# Substitutions in a minibinder against a TIGR02293 family antitoxin

The target is the antitoxin component of a toxin-antitoxin system, TIGR02293 family, from Betaproteobacteria.

Target sequence: MTVTIQRAKRPSTRKTAAAVVAQAARPAIGRTPRTIGDFVQIYEAGPMERIELIKSGISADGLVDLATSMHTTKDQLFKRLGLPRATVDRKARNKQNLSQEQSERVIGLMKLVGQVKTMVEQSGEPEGFDAAQWVGQWLEQANGALGGIPPAELMDTVQGQEVISGLLAKMQSGAYA

Starting binder sequence: MSPKLRQLAAVIIRLSKARNFALYQYRMSKPMNYGDDGEEKRAFHKGRFERLADKLDDAIDAFLDVLAAE

The two are predicted to dock like this:
């Protein structure tokens, strides 16, 4: 005597297991060519690949493009990564690479952007999201899990960068609700 | 647990994590932090949260249907 269940046709409200699995499949890498600046590639790189990039060094003249992608200034980027402005500006003019230590901190930042981009792309809802912009803004916000300091204050050491990476991973668990 | 149920469980876990992150991004998009852009960013992440929640519901329903049939 159940009168309440007269089901209208619902073309998109109930899905088969196969449709759910297919819709939730991780998006394949699109048409992106092999590039050194690919944040997801850096994040997903094996340890030996990342070590080779660090030892080769990051080109100093590429940091302006990185700052632009993150919607920040060159000066702020250098400050947060502990990069001496005069030295980096000179290396950029001379088309030289950063030192291994400086390159490692820049690569750590690129890896963090790649981590966030991967987290969003795994959702299947990536359209319109700009991971570099989001990270650039998020790093500057006071953060309660860090006692009220912005995460950007930890970005000038590799160990600090690992703390921030772990914090972002925990946001997926709901532990910081 | 059957291979189909295992597959659906993995999807549920991934969608749950993605929904949690979208909710976090929504909470961090306060208008005070971004001015007028804050309203747009909040709406963007809220939309992602809602769509991921719907997909999670679909995955849970599918899991339960397969469980009942097996």

All structures and outcomes here are computed predictions, and none has been confirmed by experiment.

## P3K, I13E and H45Y

In the starting binder, P3 and I13 in helix 1 make no steady target contact, while H45 in helix 2 rests against target F129. The P3K/I13E/H45Y mutant is predicted to engage the target far less strongly than the starting design does. No reliable bound arrangement emerges, so contacts cannot show which substitution matters. The starting design remains the current lead.

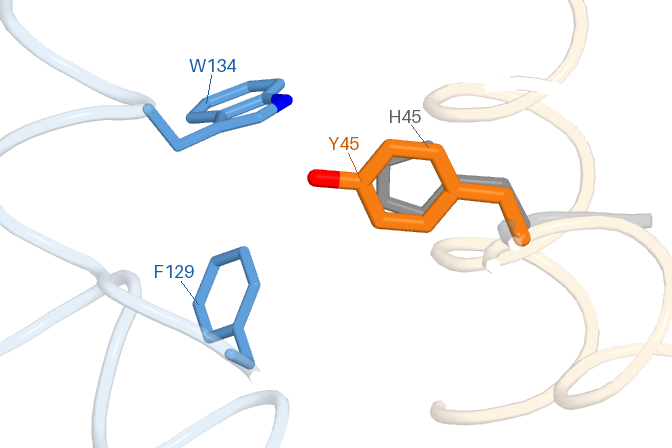
Binder H45Y beside target F129 and W134, with the old side chain gray, the new one orange and target residues blue. Each close-up shows one of several predicted models, with close polar atoms joined by dashes; the text follows the consensus of the predictions, so the two can differ.

## I12V and N33D

I12V shortens a side chain in helix 1, and N33D puts a negative charge in the binder's loop. Neither original residue touches the target consistently. As a variant of the current lead, this mutant is a much weaker predicted binder. Its placement on the target is uncertain, and direct contacts do not explain the loss.

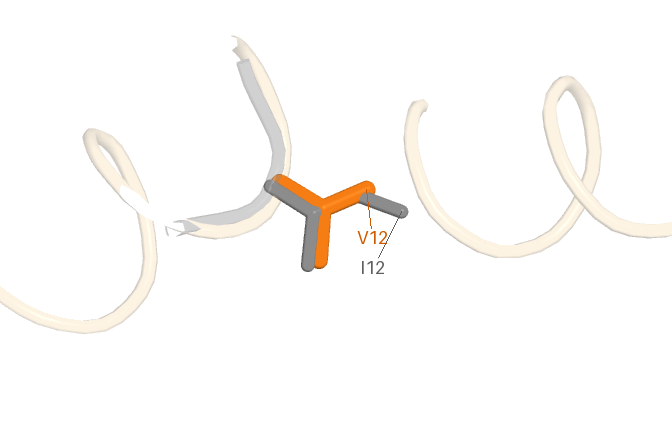
Binder I12V laid onto the current lead's pose, with no target residue near enough to draw.

## V11K, N20T and R27Q

Along binder helix 1, V11 touches target A24, N20 contacts target Q172 and G174, and R27 meets target A177. N20 and R27 also hydrogen-bond to the target backbone. The resulting mutant is modelled as a looser binder than the current lead.

T20 still touches target Q172, but both hydrogen bonds disappear, and K11 and Q27 have no steady partners. The binder shifts, and its Q7 and L8 lose contact too. These losses along the helix probably add up.

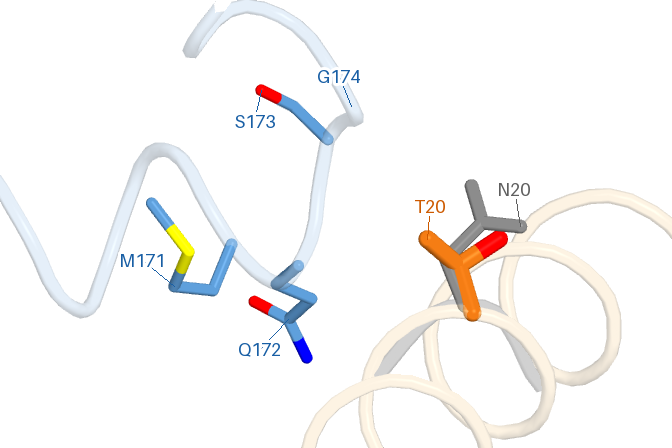
Binder N20T beside target M171, Q172, S173 and G174.

## R14I, F44I and R51F

Binder R14 in helix 1 hydrogen-bonds to the backbone of target A24 and Q122. In helix 2, F44 lies against target E127, G128 and F129, and R51 forms a salt bridge with target E125. Given these substitutions, the mutant is expected to fall far short of the current lead. It finds no dependable binding position. Hydrophobic side chains cannot reproduce the arginines' polar bonds, which may contribute.

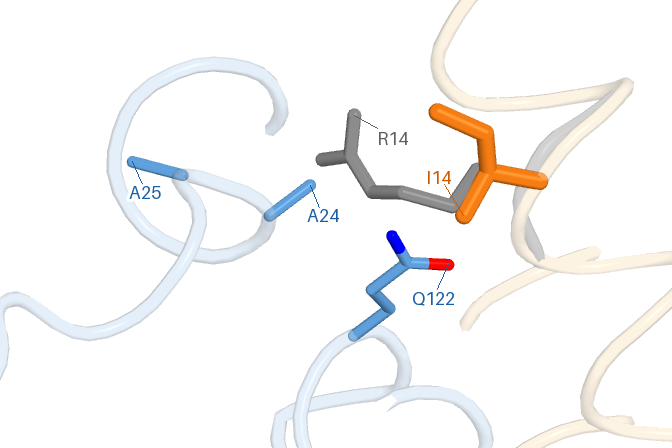
Binder R14I laid onto the current lead's pose, near target A24, A25 and Q122.

## Y24F, Q25T and R48K

In binder helix 1, Y24 nestles against target W134, W138 and M171 and hydrogen-bonds to W138, while Q25 touches target W134. R48 in helix 2 contacts target V120 and bonds to the backbone of target E125. Versus the current lead, the mutant is predicted to bind far worse.

No trustworthy complex emerges. Conservative substitutions still remove specific chemistry: phenylalanine lacks tyrosine's hydroxyl, threonine has less reach than glutamine, and lysine lacks arginine's broad hydrogen-bonding group. Any of these could matter.

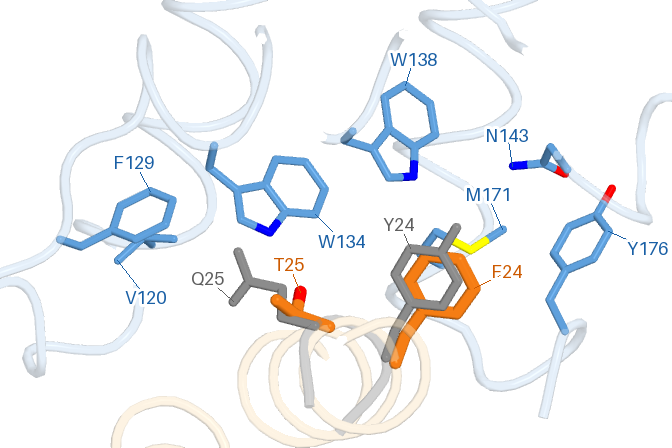
Binder Y24F and Q25T laid onto the current lead's pose, near target residues including W134, W138 and M171.

## I13E and H45Y

This pair returns without P3K. Binder I13 has no steady partner, and H45 touches target F129. With both substitutions, the binder is computed to grip the target far worse than the current lead.

Y45 keeps the contact with target F129, and E13 makes none. Binder N33 and K46 gain contacts with target Q141 and I5, but F44 loses target E127, while R48 and R51 each lose an interaction with target E125. A poorer fit to that acidic loop may explain the drop.

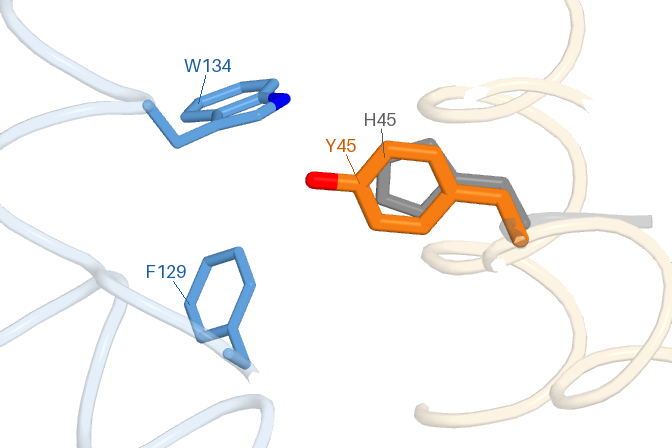
Binder H45Y beside target F129 and W134.

## K4A, V11A and K41F

Binder K4 and V11 in helix 1 touch target A17 and A24, respectively, while K41 in helix 2 grazes target Q133 and Q137. The mutant is predicted to engage the target about as strongly as the current lead, and is not kept.

Both alanines lose contact, and binder R27 loses its backbone hydrogen bond. Meanwhile, F41 settles against target Q133 and N33 reaches target Q141, so gains and losses may cancel.

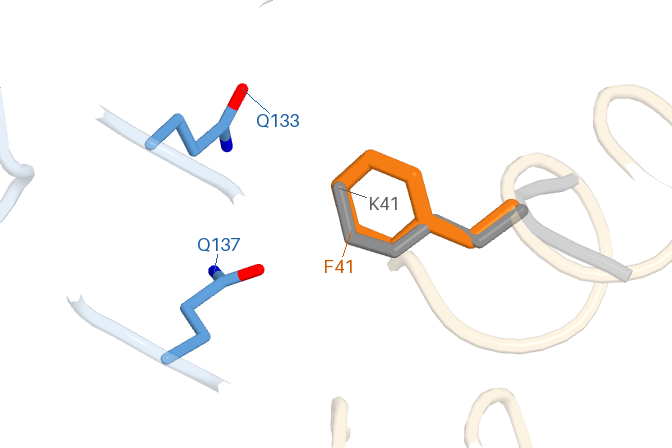
Binder K41F beside target Q133 and Q137.

## A18G and H45Y

Binder A18 in helix 1 sits against target S123, and H45 against target F129. As a variant of the current lead, A18G/H45Y is a stronger predicted binder, and both substitutions are carried forward.

G18 only brushes target S123, and Y45 stays on target F129. Binder K46 gains target I5, while R27 loses target A177 and F44 loses target E127. Removing alanine's methyl group may let the binder accommodate the larger tyrosine differently, but neither substitution is tested alone.

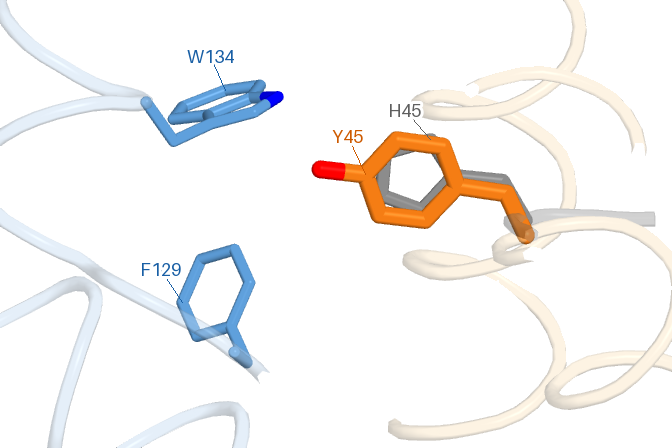
Binder H45Y with target F129 and W134.

## P3K, I13E and N33D

In the new lead, binder P3 and I13 lack steady target contacts, and loop residue N33 grazes target Q141. The resulting mutant is modelled as a far looser binder than the current lead. None of the new side chains holds a contact, although binder M28 and R48 gain hydrogen bonds to target Q141 and S123. The contacts do not account for this result.

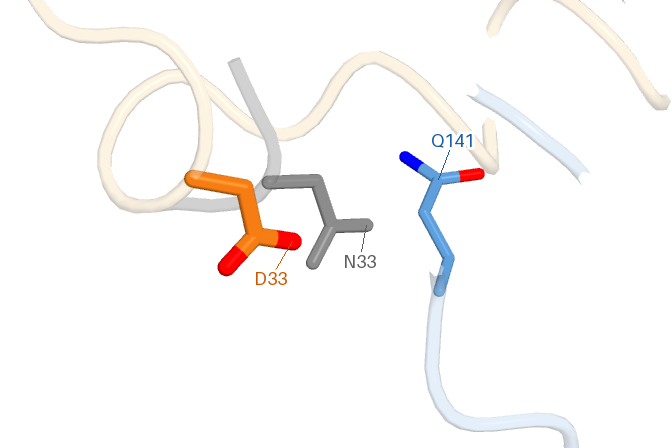
Binder N33D near target Q141.

## N20G and R27K

Binder N20 touches target Q172 and G174 and bonds to the Q172 backbone, while R27 now rests on target V3. Given N20G and R27K, the mutant is expected to roughly equal the current lead, which stays in place.

G20 loses the hydrogen bond, but K27 touches both V3 and A177 of the target. Other gains, including a salt bridge from binder D61 to target R14, may also compensate.

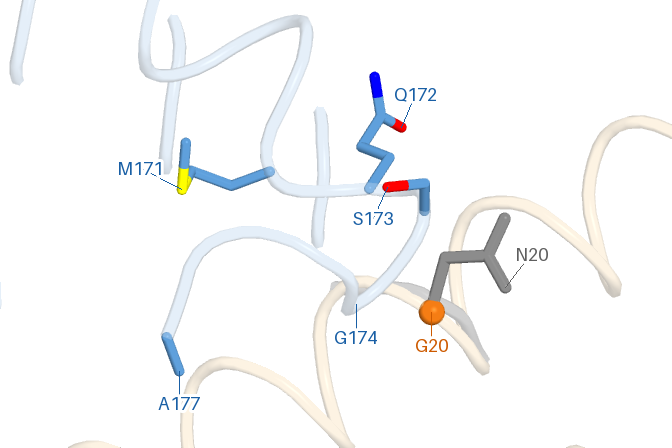
Binder N20G beside target M171, Q172, S173, G174 and A177.

## R14A and E50D

Binder R14 bonds to the backbone of target A24 and Q122, while E50 in helix 2 skims target Q6 and R7. Versus the current lead, the mutant is predicted to bind about equally well, and is not adopted.

A14 gives up both hydrogen bonds. The shorter acid D50 contacts target R7 and A8 and bonds to the A8 backbone, and binder R48 gains a bond to target S123, plausibly offsetting the loss.

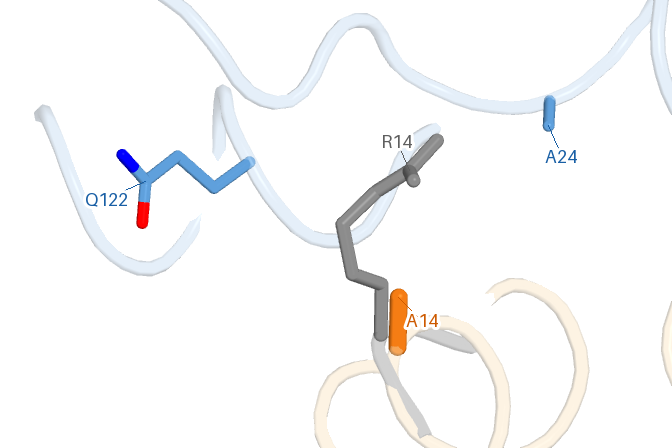
Binder R14A beside target A24 and Q122.

## R14G, L23A and R27K

In binder helix 1, R14 bonds to target A24 and Q122, L23 touches target I5 and A177, and R27 touches target V3. With these substitutions, the binder is computed to grip the target worse than the current lead.

G14 merely grazes target S123, and A23 and K27 both contact target V3. The likely cost is losing hydrogen bonds and hydrophobic contact with little in return, and glycine may also loosen the helix here.

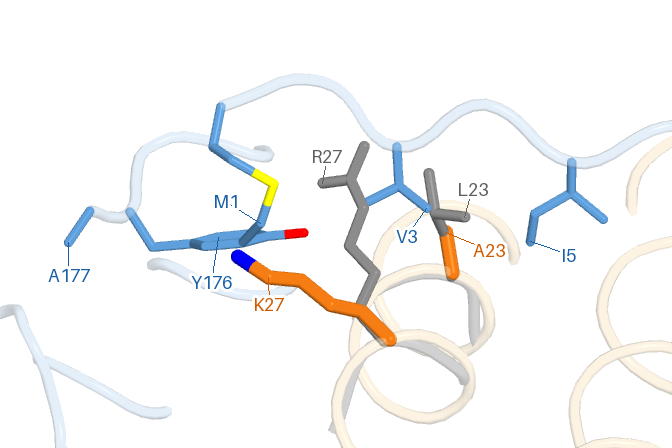
Binder R27K and L23A beside target M1, V3, I5, Y176 and A177.

## I13E, P31I and N33D

Binder I13 and P31, the latter at the end of helix 1, have no steady target contact, while N33 brushes target Q141. The mutant is predicted to engage the target more strongly than the current lead, and replaces it.

E13 still has no partner, and I31 and D33 only graze target Q141 and Q137. However, binder M32 now lies against target Q137 and W138, and R27 regains its bond to target A177. Replacing the rigid proline may let the neighboring loop fit better. The earlier P3K/I13E/N33D mutant differs at both positions 3 and 31, so P31I cannot take sole credit.

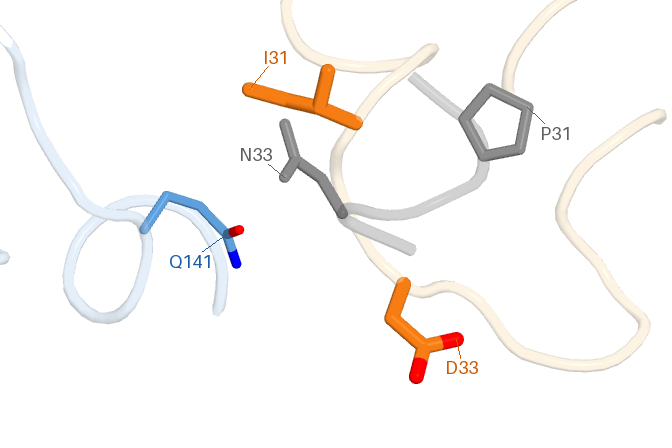
Binder N33D and P31I near target Q141.

## L8F, R14M and D61G

Binder L8 touches target A17, and binder R14 bonds to target A24 and Q122. D61 in helix 2 forms salt bridges with the target's R10 and R14. As a variant of the current lead, this mutant is a far weaker predicted binder.

It cannot be placed reliably. Since binder R14 was replaced without net cost in R14A/E50D, the lost salt bridges, a glycine within helix 2 or the bulkier F8 may contribute.

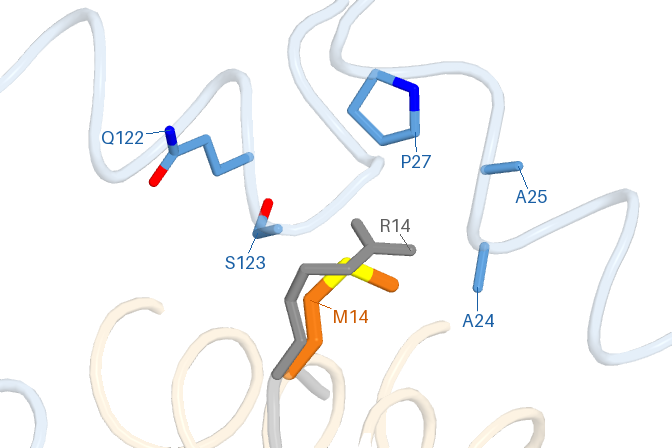
Binder R14M laid onto the current lead's pose, near target A24, A25, P27, Q122 and S123.

## L8I and Y24S

Binder L8 contacts target A17, while Y24 lies against target W134, W138 and M171 and hydrogen-bonds to W138. The resulting mutant is modelled as a looser binder than the current lead. I8 scarcely reaches target A17, and S24 retains only target M171. Serine has a hydroxyl but lacks the ring that reaches the tryptophans, probably the larger of the two losses.

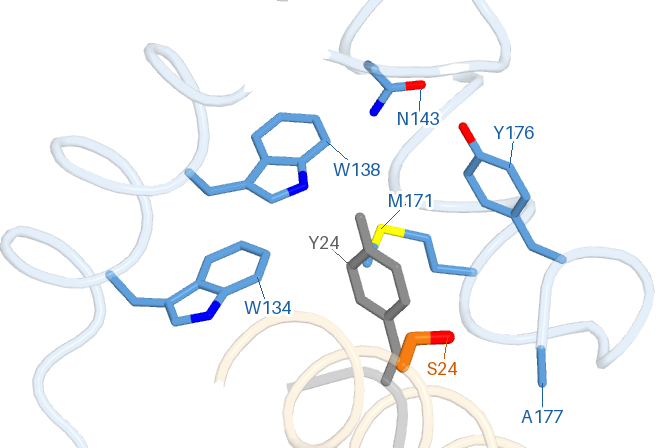
Binder Y24S beside target residues including W134, W138 and M171.

## Y24K, M28L and Y34F

Binder Y24 occupies the same tryptophan patch, M28 in helix 1 touches target W138 and Q141, and loop residue Y34 touches target Q137. Given these substitutions, the mutant is expected to fall well short of the current lead. No convincing bound structure emerges. A charged lysine likely suits this nonpolar patch poorly, although the other substitutions may share responsibility.

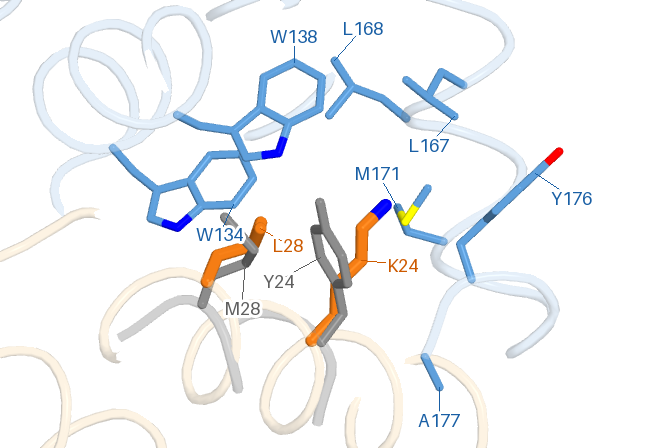
Binder Y24K and M28L laid onto the current lead's pose, near target residues including W134, W138 and M171.

## I12V, M32I and L67E

Binder I12 in helix 1 and L67 in helix 2 make no steady target contact, while loop residue M32 touches target W134, Q137, W138 and Q141. Versus the current lead, the mutant is predicted to bind better, and all three substitutions are kept.

I32 contacts only target Q137 and Q141, V12 and E67 remain without partners, and binder A62 gains target V20. A subtle adjustment of the helices is possible, but the contacts do not clearly explain the gain.

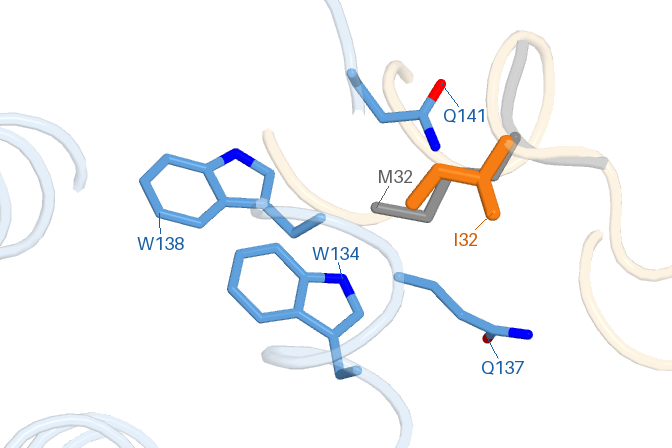
Binder M32I beside target W134, Q137, W138 and Q141.

## The final design

The best design carries I12V, I13E, A18G, P31I, M32I, N33D, H45Y and L67E. It is predicted to bind far better than the start, with a confidently modelled interface.

Final sequence: MSPKLRQLAAVVERLSKGRNFALYQYRMSKIIDYGDDGEEKRAFYKGRFERLADKLDDAIDAFLDVEAAE

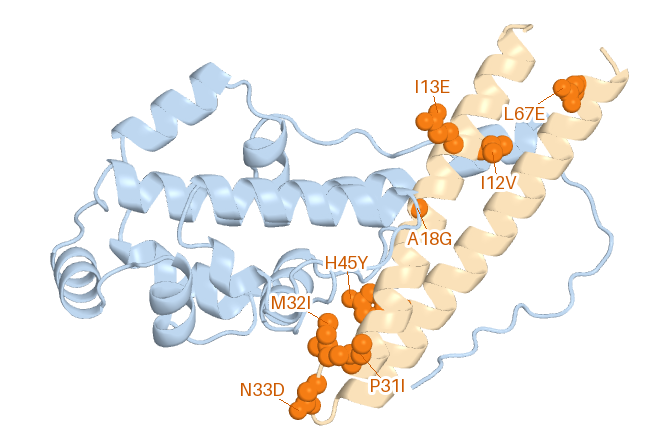
The whole final complex, with the target pale blue, the binder pale orange and side chains that differ from the start as orange spheres.

## What this target wants from a binder

The predictions favor an aromatic center on binder helix 1. F21, never substituted, covers target V116, M119, V120, W134 and M171, while Y24 supplies both a ring and a hydrogen bond to target W138. Around them, binder M28, I32 and Y34 offer bulky side chains to the target's Q137, W138 and Q141 surface. Polar binder R14 and N20 bond to the target backbone, though each is replaceable in a mutant that gains contacts elsewhere.

On helix 2, the favored design places aromatic F44 and Y45 against target F129, with tyrosine arriving alongside a small G18 on helix 1. Charges are complementary: binder R48, R51 and K55 surround target E125, while binder D57, D58, D61 and D65 meet target R10, R14 and K15.

The predictions argue against replacing binder Y24 or removing several polar contacts together, although this evidence comes from combined substitutions. They also caution against judging a substitution by one combination: I12V, I13E, N33D and H45Y all occur in much weaker predicted binders as well as in the best design.